The problem here is how to cover a greasy patch while satisfying the polar groups around it. The target, a carrier domain-containing protein from Saccharothrix, presents exposed hydrophobic side chains among acidic residues and loop backbone, and the binder is an 81-residue helical miniprotein. Every structure and binding outcome below is computed, not measured.

Target: MQPNRVPWPAEFEEVLGAHLVERPAPGALAPDLDLEGAGVDSVTVIGLMVDLEDRFSFTFPDELLTTNTFATPGNLWKAIDSQLP

Starting binder: SEEEREEIRELYRFIYEKREFNFNIEEVLVVIKILKLLRRKKSASIDMIKRLIREDLPDIDDEILEQMANEIYEVYLELSQ

Computed backbone of the complex, before any changes:
């Protein structure tokens, strides 16, 4: 079996997983998971943004505040990673 | 700065507690963007907010636009206290 490889650090899974209806096992968070279907809705998205900005010490620029950014874990991490040094 | 990030977190927390909104994700993201702008400018009017909303959501229903603008203005005033 191939080892589980994800494009993001464990801290990303910890924060995002806490906002999902069913928290995935470590390494099981799929890059193409439909986040809205998994529990990230208009109510929870704000808390997710706050927790991510706090954990990774950044602020989402206006250009990235789009539904595409929050559609999947892959999109979300790519947006965050683009803001890190 | 860290102070700016703390102010943004306070803004998000305040919006979260006011979650009587029945907005979709796209609309909530626009609310956040506009409130961040209004706090930087330190001024707001309902008409200005409506224009900002339409720039991002040009096909928005008029009733939702009114509700959204009123909620944004109300939150802005509360956070400015």
């Amino acid at each position: 079996m191939q080892p589980n490889r994800v494009p993001w650090p464990a801290e990303f899974e910890e924060v995002l997983g806490a906002h999902l209806v069913e928290r995935p096992a470590p390494g099981a968070l799929a890059p193409d998971l439909d986040l809205e279907g998994a529990g990230v809705d208009s109510v929870t998205v704000i808390g997710l943004m706050v927790d991510l900005e706090d954990r990774f010490s950044f602020t989402f620029p206006d250009e990235l505040l789009t539904t595409n950014t929050f559609a999947t874990p892959g999109n979300l991490w790519k947006a965050i990673d683009s803001q890190l040094p | 700065s860290e102070e700016e990030r703390e102010e943004i977190r306070e803004l998000y927390r305040f919006i979260y507690e006011k979650r009587e909104f029945n907005f979709n994700i796209e609309e909530v993201l626009v609310v956040i963007k506009i409130l961040k702008l209004l706090r930087r400018k330190k001024s707001a009017s309902i008409d200005m907010i409506k224009r900002l909303i339409r720039e991002d959501l040009p096909d928005i229903d008029d009733e939702i636009l009114e509700q959204m603008a009123n909620e944004i203005y109300e939150v802005y005033l509360e956070l400015s206290q």

Edits are always on the binder, and each variant is compared with the parent, the best design so far.

The first variant combines E26→I and K36→H in helix 2. E26 rests against target T67, while K36 hydrogen-bonds to the backbone of target F60 and forms a salt bridge with D62. What happens to predicted binding is that it drops sharply. No reliable pose emerges. Histidine is shorter than lysine and mostly neutral, so it probably cannot keep both interactions, though E26→I may contribute.

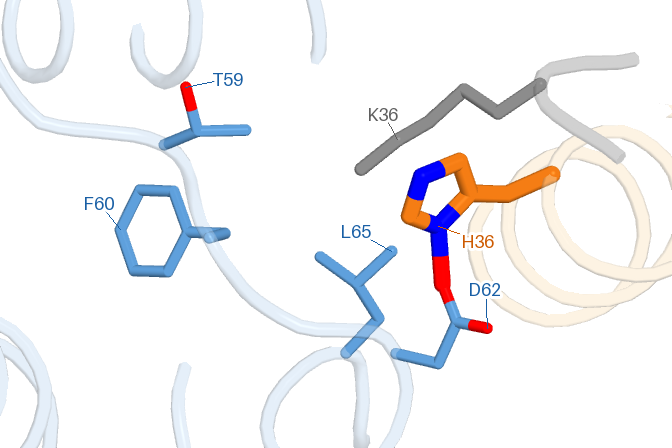
K36→H near target F60 and D62, with the old side chain gray, the new one orange and target residues blue. Dashes in these pictures mark polar contacts in a single prediction; some don't hold up in repeat predictions, and the text doesn't count them.

Next, K36→Y comes with V28→H, where the valine lies against target S42 and I46. This variant is thought to leave the binder far less able to bind, and its placement is uncertain. Tyrosine has no charge to offer target D62, and histidine puts a polar ring beside a hydrophobic side chain. Either could be responsible.

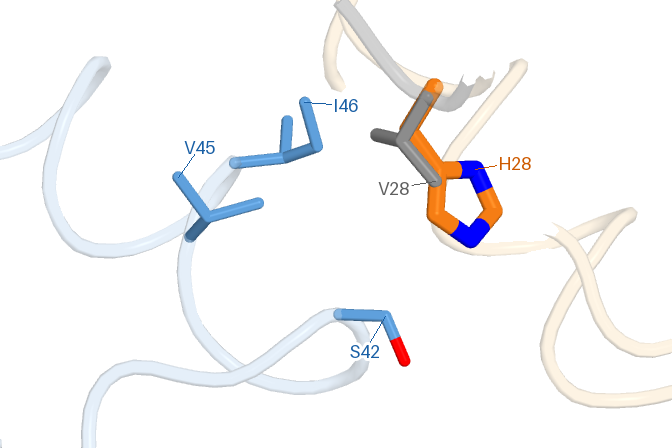
V28→H beside target S42, V45 and I46.

Another pair is V28→A and N24→D, the latter at a loop residue that grazes target S42. The predicted outcome is no real change. A28 keeps target S42 but loses I46, which binder I32 picks up, perhaps in compensation. The starting design remains the parent.

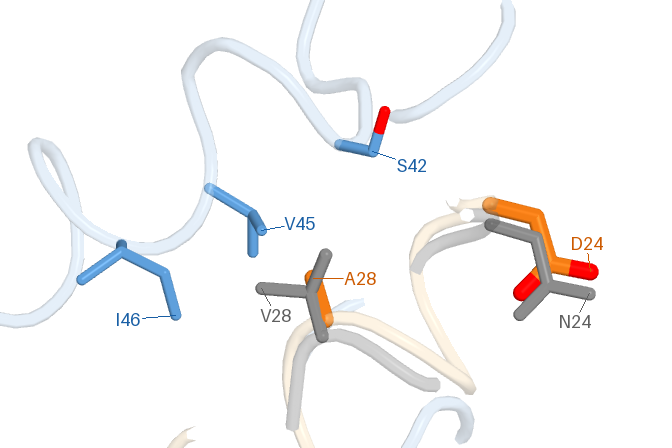
V28→A and N24→D near target S42, V45 and I46.

R5 touches target S57, and L29 nestles among target L65, T66 and F70. When R5→K and L29→Q are introduced, modelled binding is greatly weakened. The complex no longer has a dependable pose. I suspect the glutamine, since burying an amide among hydrophobic groups is costly, whereas R5→K keeps its charge.

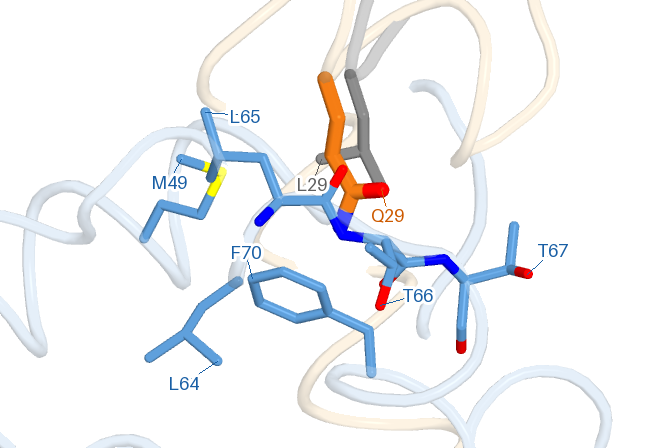
L29→Q near target L65, T66 and F70, with the variant laid onto the earlier pose.

K33 lies along target D62 and L65, and E78 in helix 4 has no stable contact. Bearing K33→I and E78→K, the binder is expected to bind with about the same strength. I33 touches the same two residues, suggesting that this position needs no positive charge. Neither edit is kept.

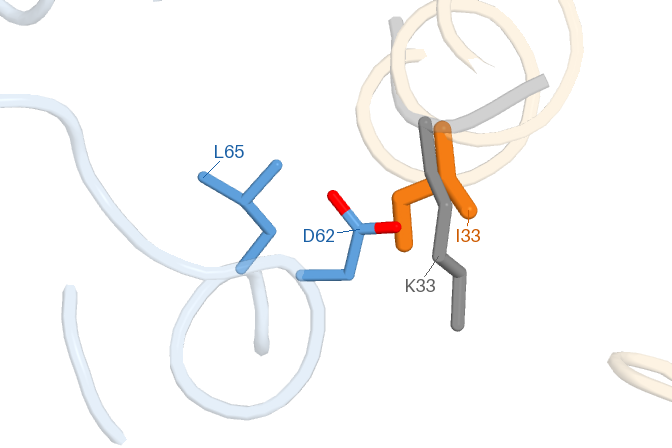
K33→I beside target D62 and L65.

I8 only brushes target E53 and T59, as N24 does S42. With I8→T and N24→T, the predicted association seems to hold. Both threonines remain peripheral, which probably explains the indifference, and the parent stays.

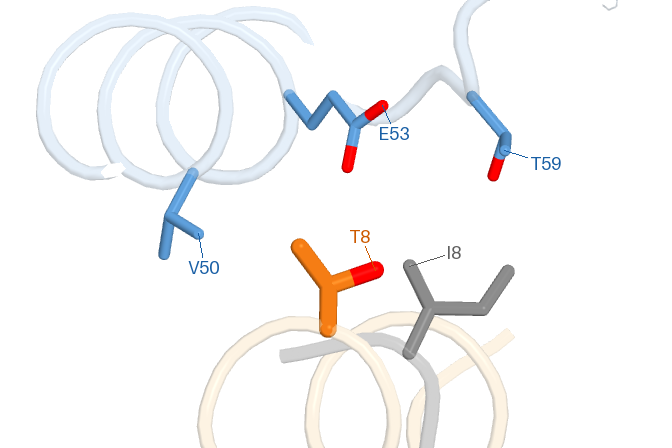
I8→T near target V50, E53 and T59.

Now K33→I, beside target D62 and L65, is paired with K36→R, at the link to target F60 and D62. What happens to computed binding is that it rises substantially. R36 keeps the backbone hydrogen bond and the salt bridge, I33 keeps its neighbours, and binder I32 gains target I46. Arginine's guanidinium has more hydrogen-bond donors and may serve two partners better than lysine does. The earlier neutral result with K33→I points toward arginine, but the edits could cooperate. Both go into the new parent.

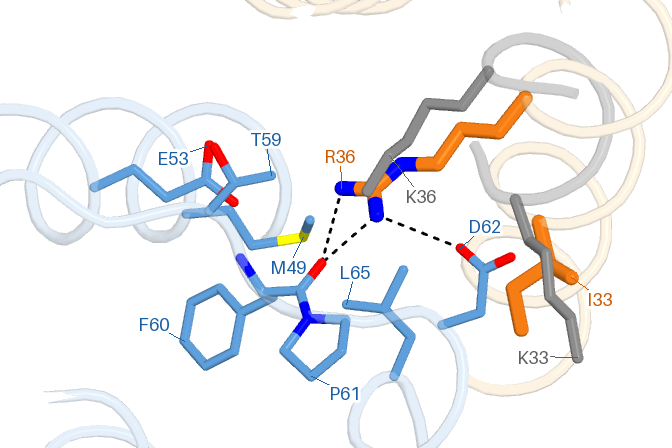
K36→R and K33→I near target F60, D62 and L65.

V28→A and I32→V trim side chains touching target S42 and I46, and I46 and M49, respectively. The variant is predicted to leave the binder less able to bind. The smaller residues keep their partners, but binder Y12 loses target M49 and V50, and I15 loses I46. Removing bulk twice over may loosen the fit around this hydrophobic patch.

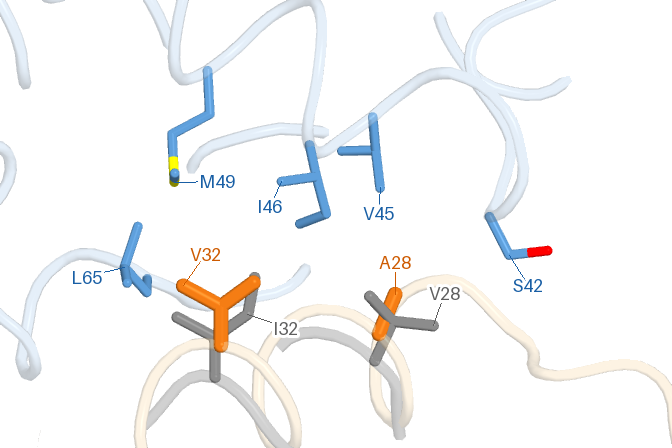
I32→V and V28→A near target S42, I46 and M49.

In this parent, I8 contacts target T59 and I15 contacts target I46. The changes are I8→T and I15→L, and the modelled outcome is essentially unchanged binding. T8 still reaches T59, while L15 only skims I46. These contacts appear to have some slack, and neither edit is carried forward.

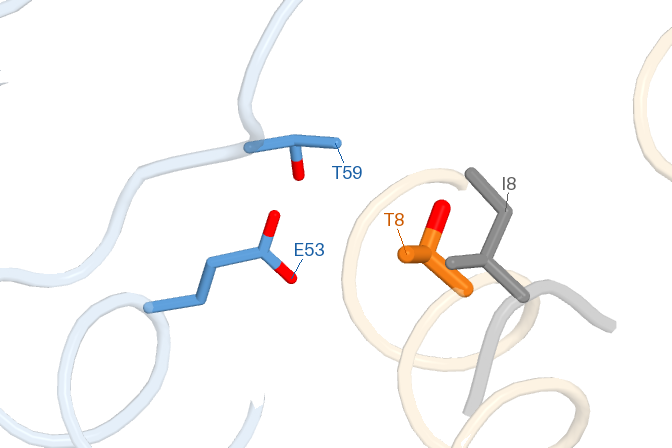
I8→T beside target E53 and T59.

Y12 covers target I46, M49 and V50, and V28 meets target S42 and I46. When Y12→H and V28→A are introduced, predicted binding is weakened. H12 hydrogen-bonds to target E53 and keeps M49 and V50, but A28 makes only glancing contact. Target I46 also loses binder residues 12 and 15, so poorer coverage of it is a plausible cause.

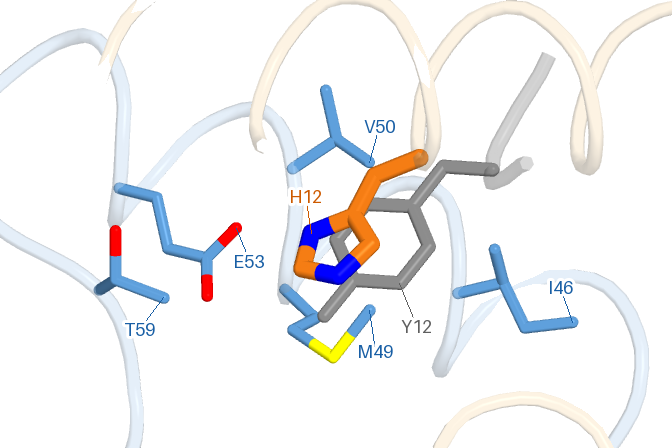
Y12→H among target I46, M49, V50 and E53.

I33 sits against target D62 and L65, while Y76 has no lasting contact. Bearing I33→M and Y76→F, the binder is expected to bind less strongly. M33 retains D62 but loses L65. That missing hydrophobic contact could explain it, although an effect of F76 on the fold is possible.

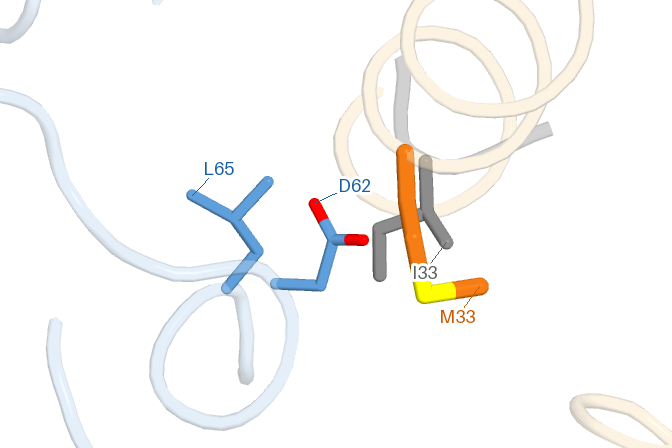
I33→M beside target D62 and L65.

Y12→H, over target I46, M49 and V50, now accompanies N24→T at the fringe of target S42. With these edits, the predicted association seems to improve. H12 keeps M49 and hydrogen-bonds to E53, while T24 remains marginal. Along helix 1, R5 gains target T59, and R9 gains E53 and a hydrogen bond to the F58 backbone. The smaller ring may let the helix settle differently. Comparison with the previous histidine variant suggests that keeping V28, adding T24, or both make the difference. This becomes the parent.

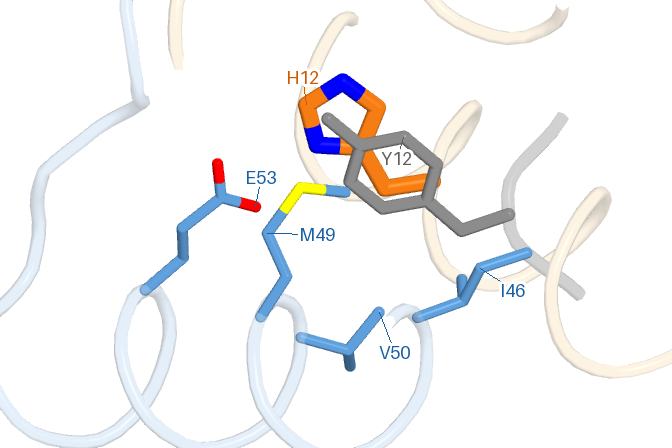
Y12→H near target M49 and E53.

I15 now scarcely reaches target I46, and I72 has no persistent contact. What happens to modelled binding with I15→L and I72→T is that it goes down. L15 does engage target I46, but binder I32 loses it and R9 loses contact with E53. The contacts give no clear explanation, and a polar residue at 72 might disturb the binder itself.

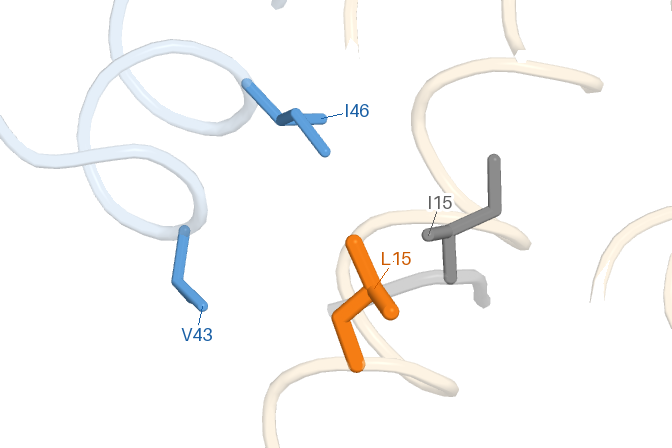
I15→L near target V43 and I46, with the old binder laid onto the new pose.

L11→V alters a residue without a steady partner, and Y16→Q replaces a ring lying over target I46 and G47. The variant is thought to leave the binder less able to bind in the model. Q16 shifts to target V43, V11 grazes I46, and binder R5 and I8 lose target T59. Glycine leaves a flat spot on a helix, which an aromatic ring probably covers better than glutamine.

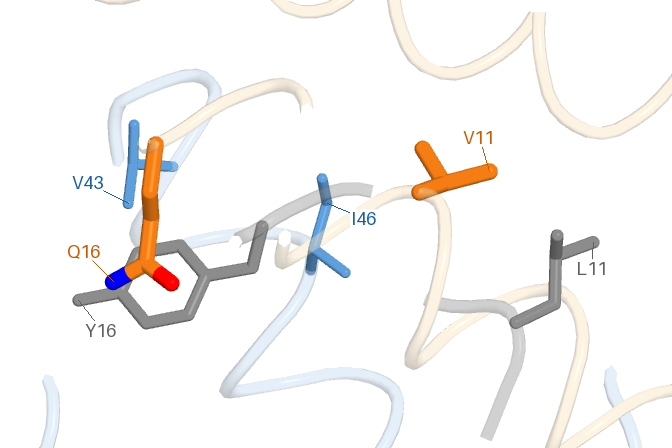
Y16→Q and L11→V near target V43 and I46, with the old binder laid onto the new pose.

I32 contacts target I46, M49 and L65, and R36 holds target F60 and D62. The changes are I32→E and R36→A, and the predicted outcome is a steep decline. No credible pose is found. A carboxylate among hydrophobic residues and the removal of the salt bridge could each be enough.

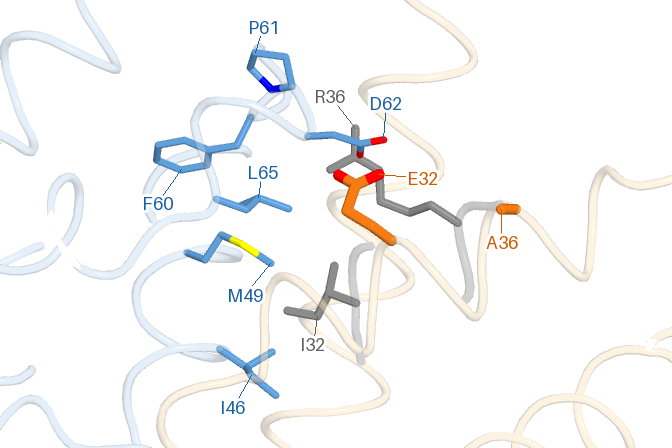
I32→E and R36→A near target I46, M49, F60 and D62, with the variant laid onto the earlier pose.

Loop residue F21 has no regular target partner, while V28 leans on target I46. When F21→L and V28→A are introduced, computed binding is much weakened. A28 still touches target S42 and I46, but helix 1 loses its contacts with T59. Since V28→A was tolerated in the starting background, the size of the drop may reflect this parent, or a role for F21 in shaping the loop.

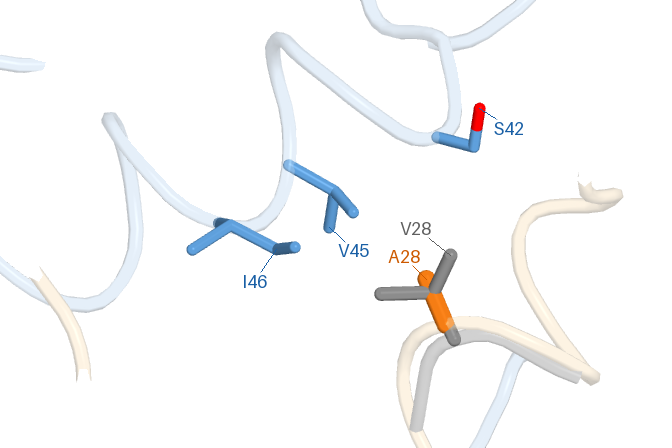
V28→A beside target S42, V45 and I46.

L29 fits against target L65, T66 and F70, and I33 against D62 and L65. Bearing L29→Y and I33→L, the binder is predicted to bind far less strongly. All those partners remain, Y29 adds target V45, and binder E26 now hydrogen-bonds to target T67. The contacts alone don't account for the loss. Tyrosine may be too bulky here, a reminder that touching more need not mean fitting better.

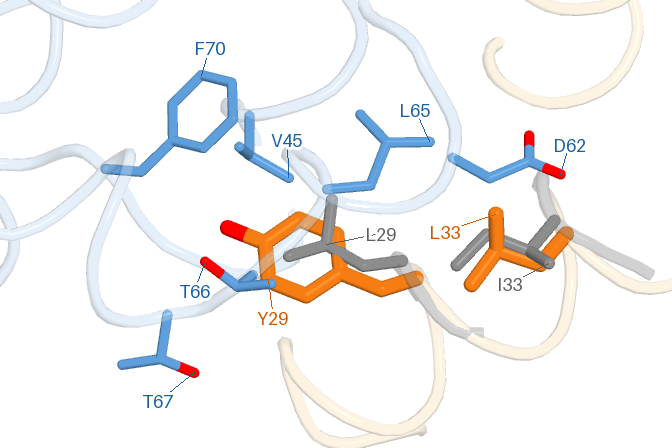
L29→Y and I33→L near target V45, D62, L65 and F70.

V28→Y changes the contact with target I46, and R36→M changes the link to target F60 and D62. With these, the modelled association seems to deteriorate badly. The binder has no well-defined placement. Methionine is long but supplies neither charge nor a hydrogen-bond donor, and tyrosine may crowd the space that valine fills.

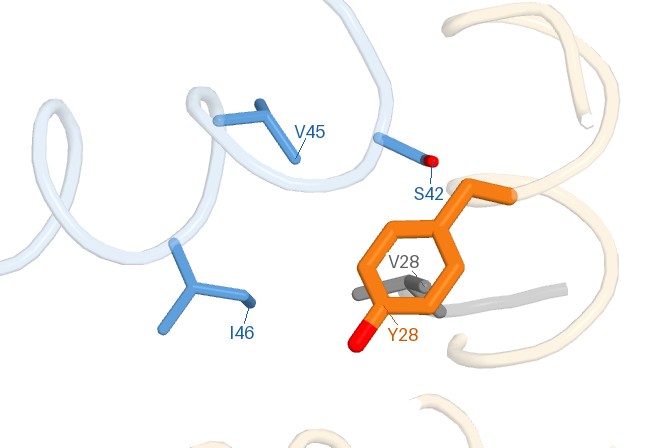
V28→Y beside target S42, V45 and I46.

E26→H and V28→S replace residues touching target T67 and I46, respectively. What happens to predicted binding is that it falls a long way. H26 still meets T67, but S28 hardly reaches S42 or I46. Lost hydrophobic packing is a likely factor, though a cost from removing E26 cannot be excluded.

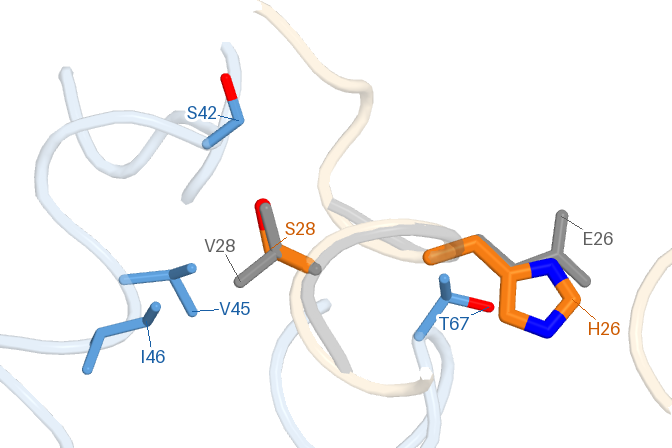
V28→S and E26→H near target S42, I46 and T67.

The best design overall carries Y12→H, N24→T, K33→I and K36→R. It has a confidently modelled interface and is predicted to bind far better than the start.

Final binder: SEEEREEIRELHRFIYEKREFNFTIEEVLVVIIILRLLRRKKSASIDMIKRLIREDLPDIDDEILEQMANEIYEVYLELSQ

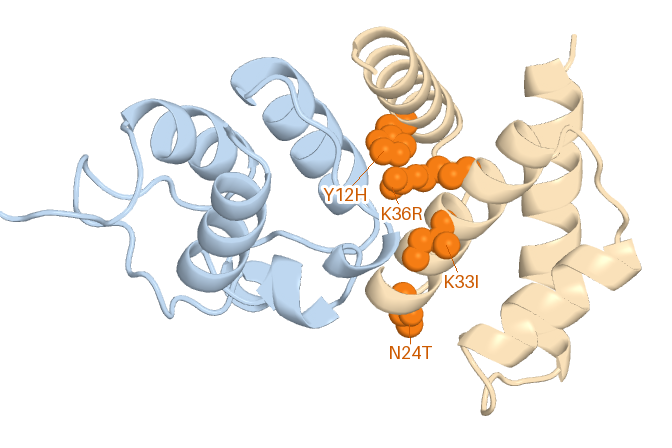
The final complex, with the target pale blue, the binder pale orange and side chains that differ from the start as orange spheres.

The predictions favor a helix 2 with medium-sized aliphatic side chains: V28 against target I46, L29 against L65, T66 and F70, I32 across I46, M49 and L65, and I33 beside L65. At its end they favor a long, positive hydrogen-bond donor at 36, with arginine in the best design, joining the target's F60 backbone and D62. On helix 1 they favor an aromatic residue at 16 over target I46 and G47, and a polar ring at 12 that reaches E53. In the final model, binder R9 and R13 also engage the target's F58 backbone and D54, and the F23 backbone bonds to target S42. Positions 8 and 24 look more forgiving.

Because the edits came in pairs, individual blame is inferred. Still, the predictions argue against removing the charge at 36, putting polar residues at 28, 29 or 32, placing large rings at 28 or 29, and shrinking several side chains around target I46 at once.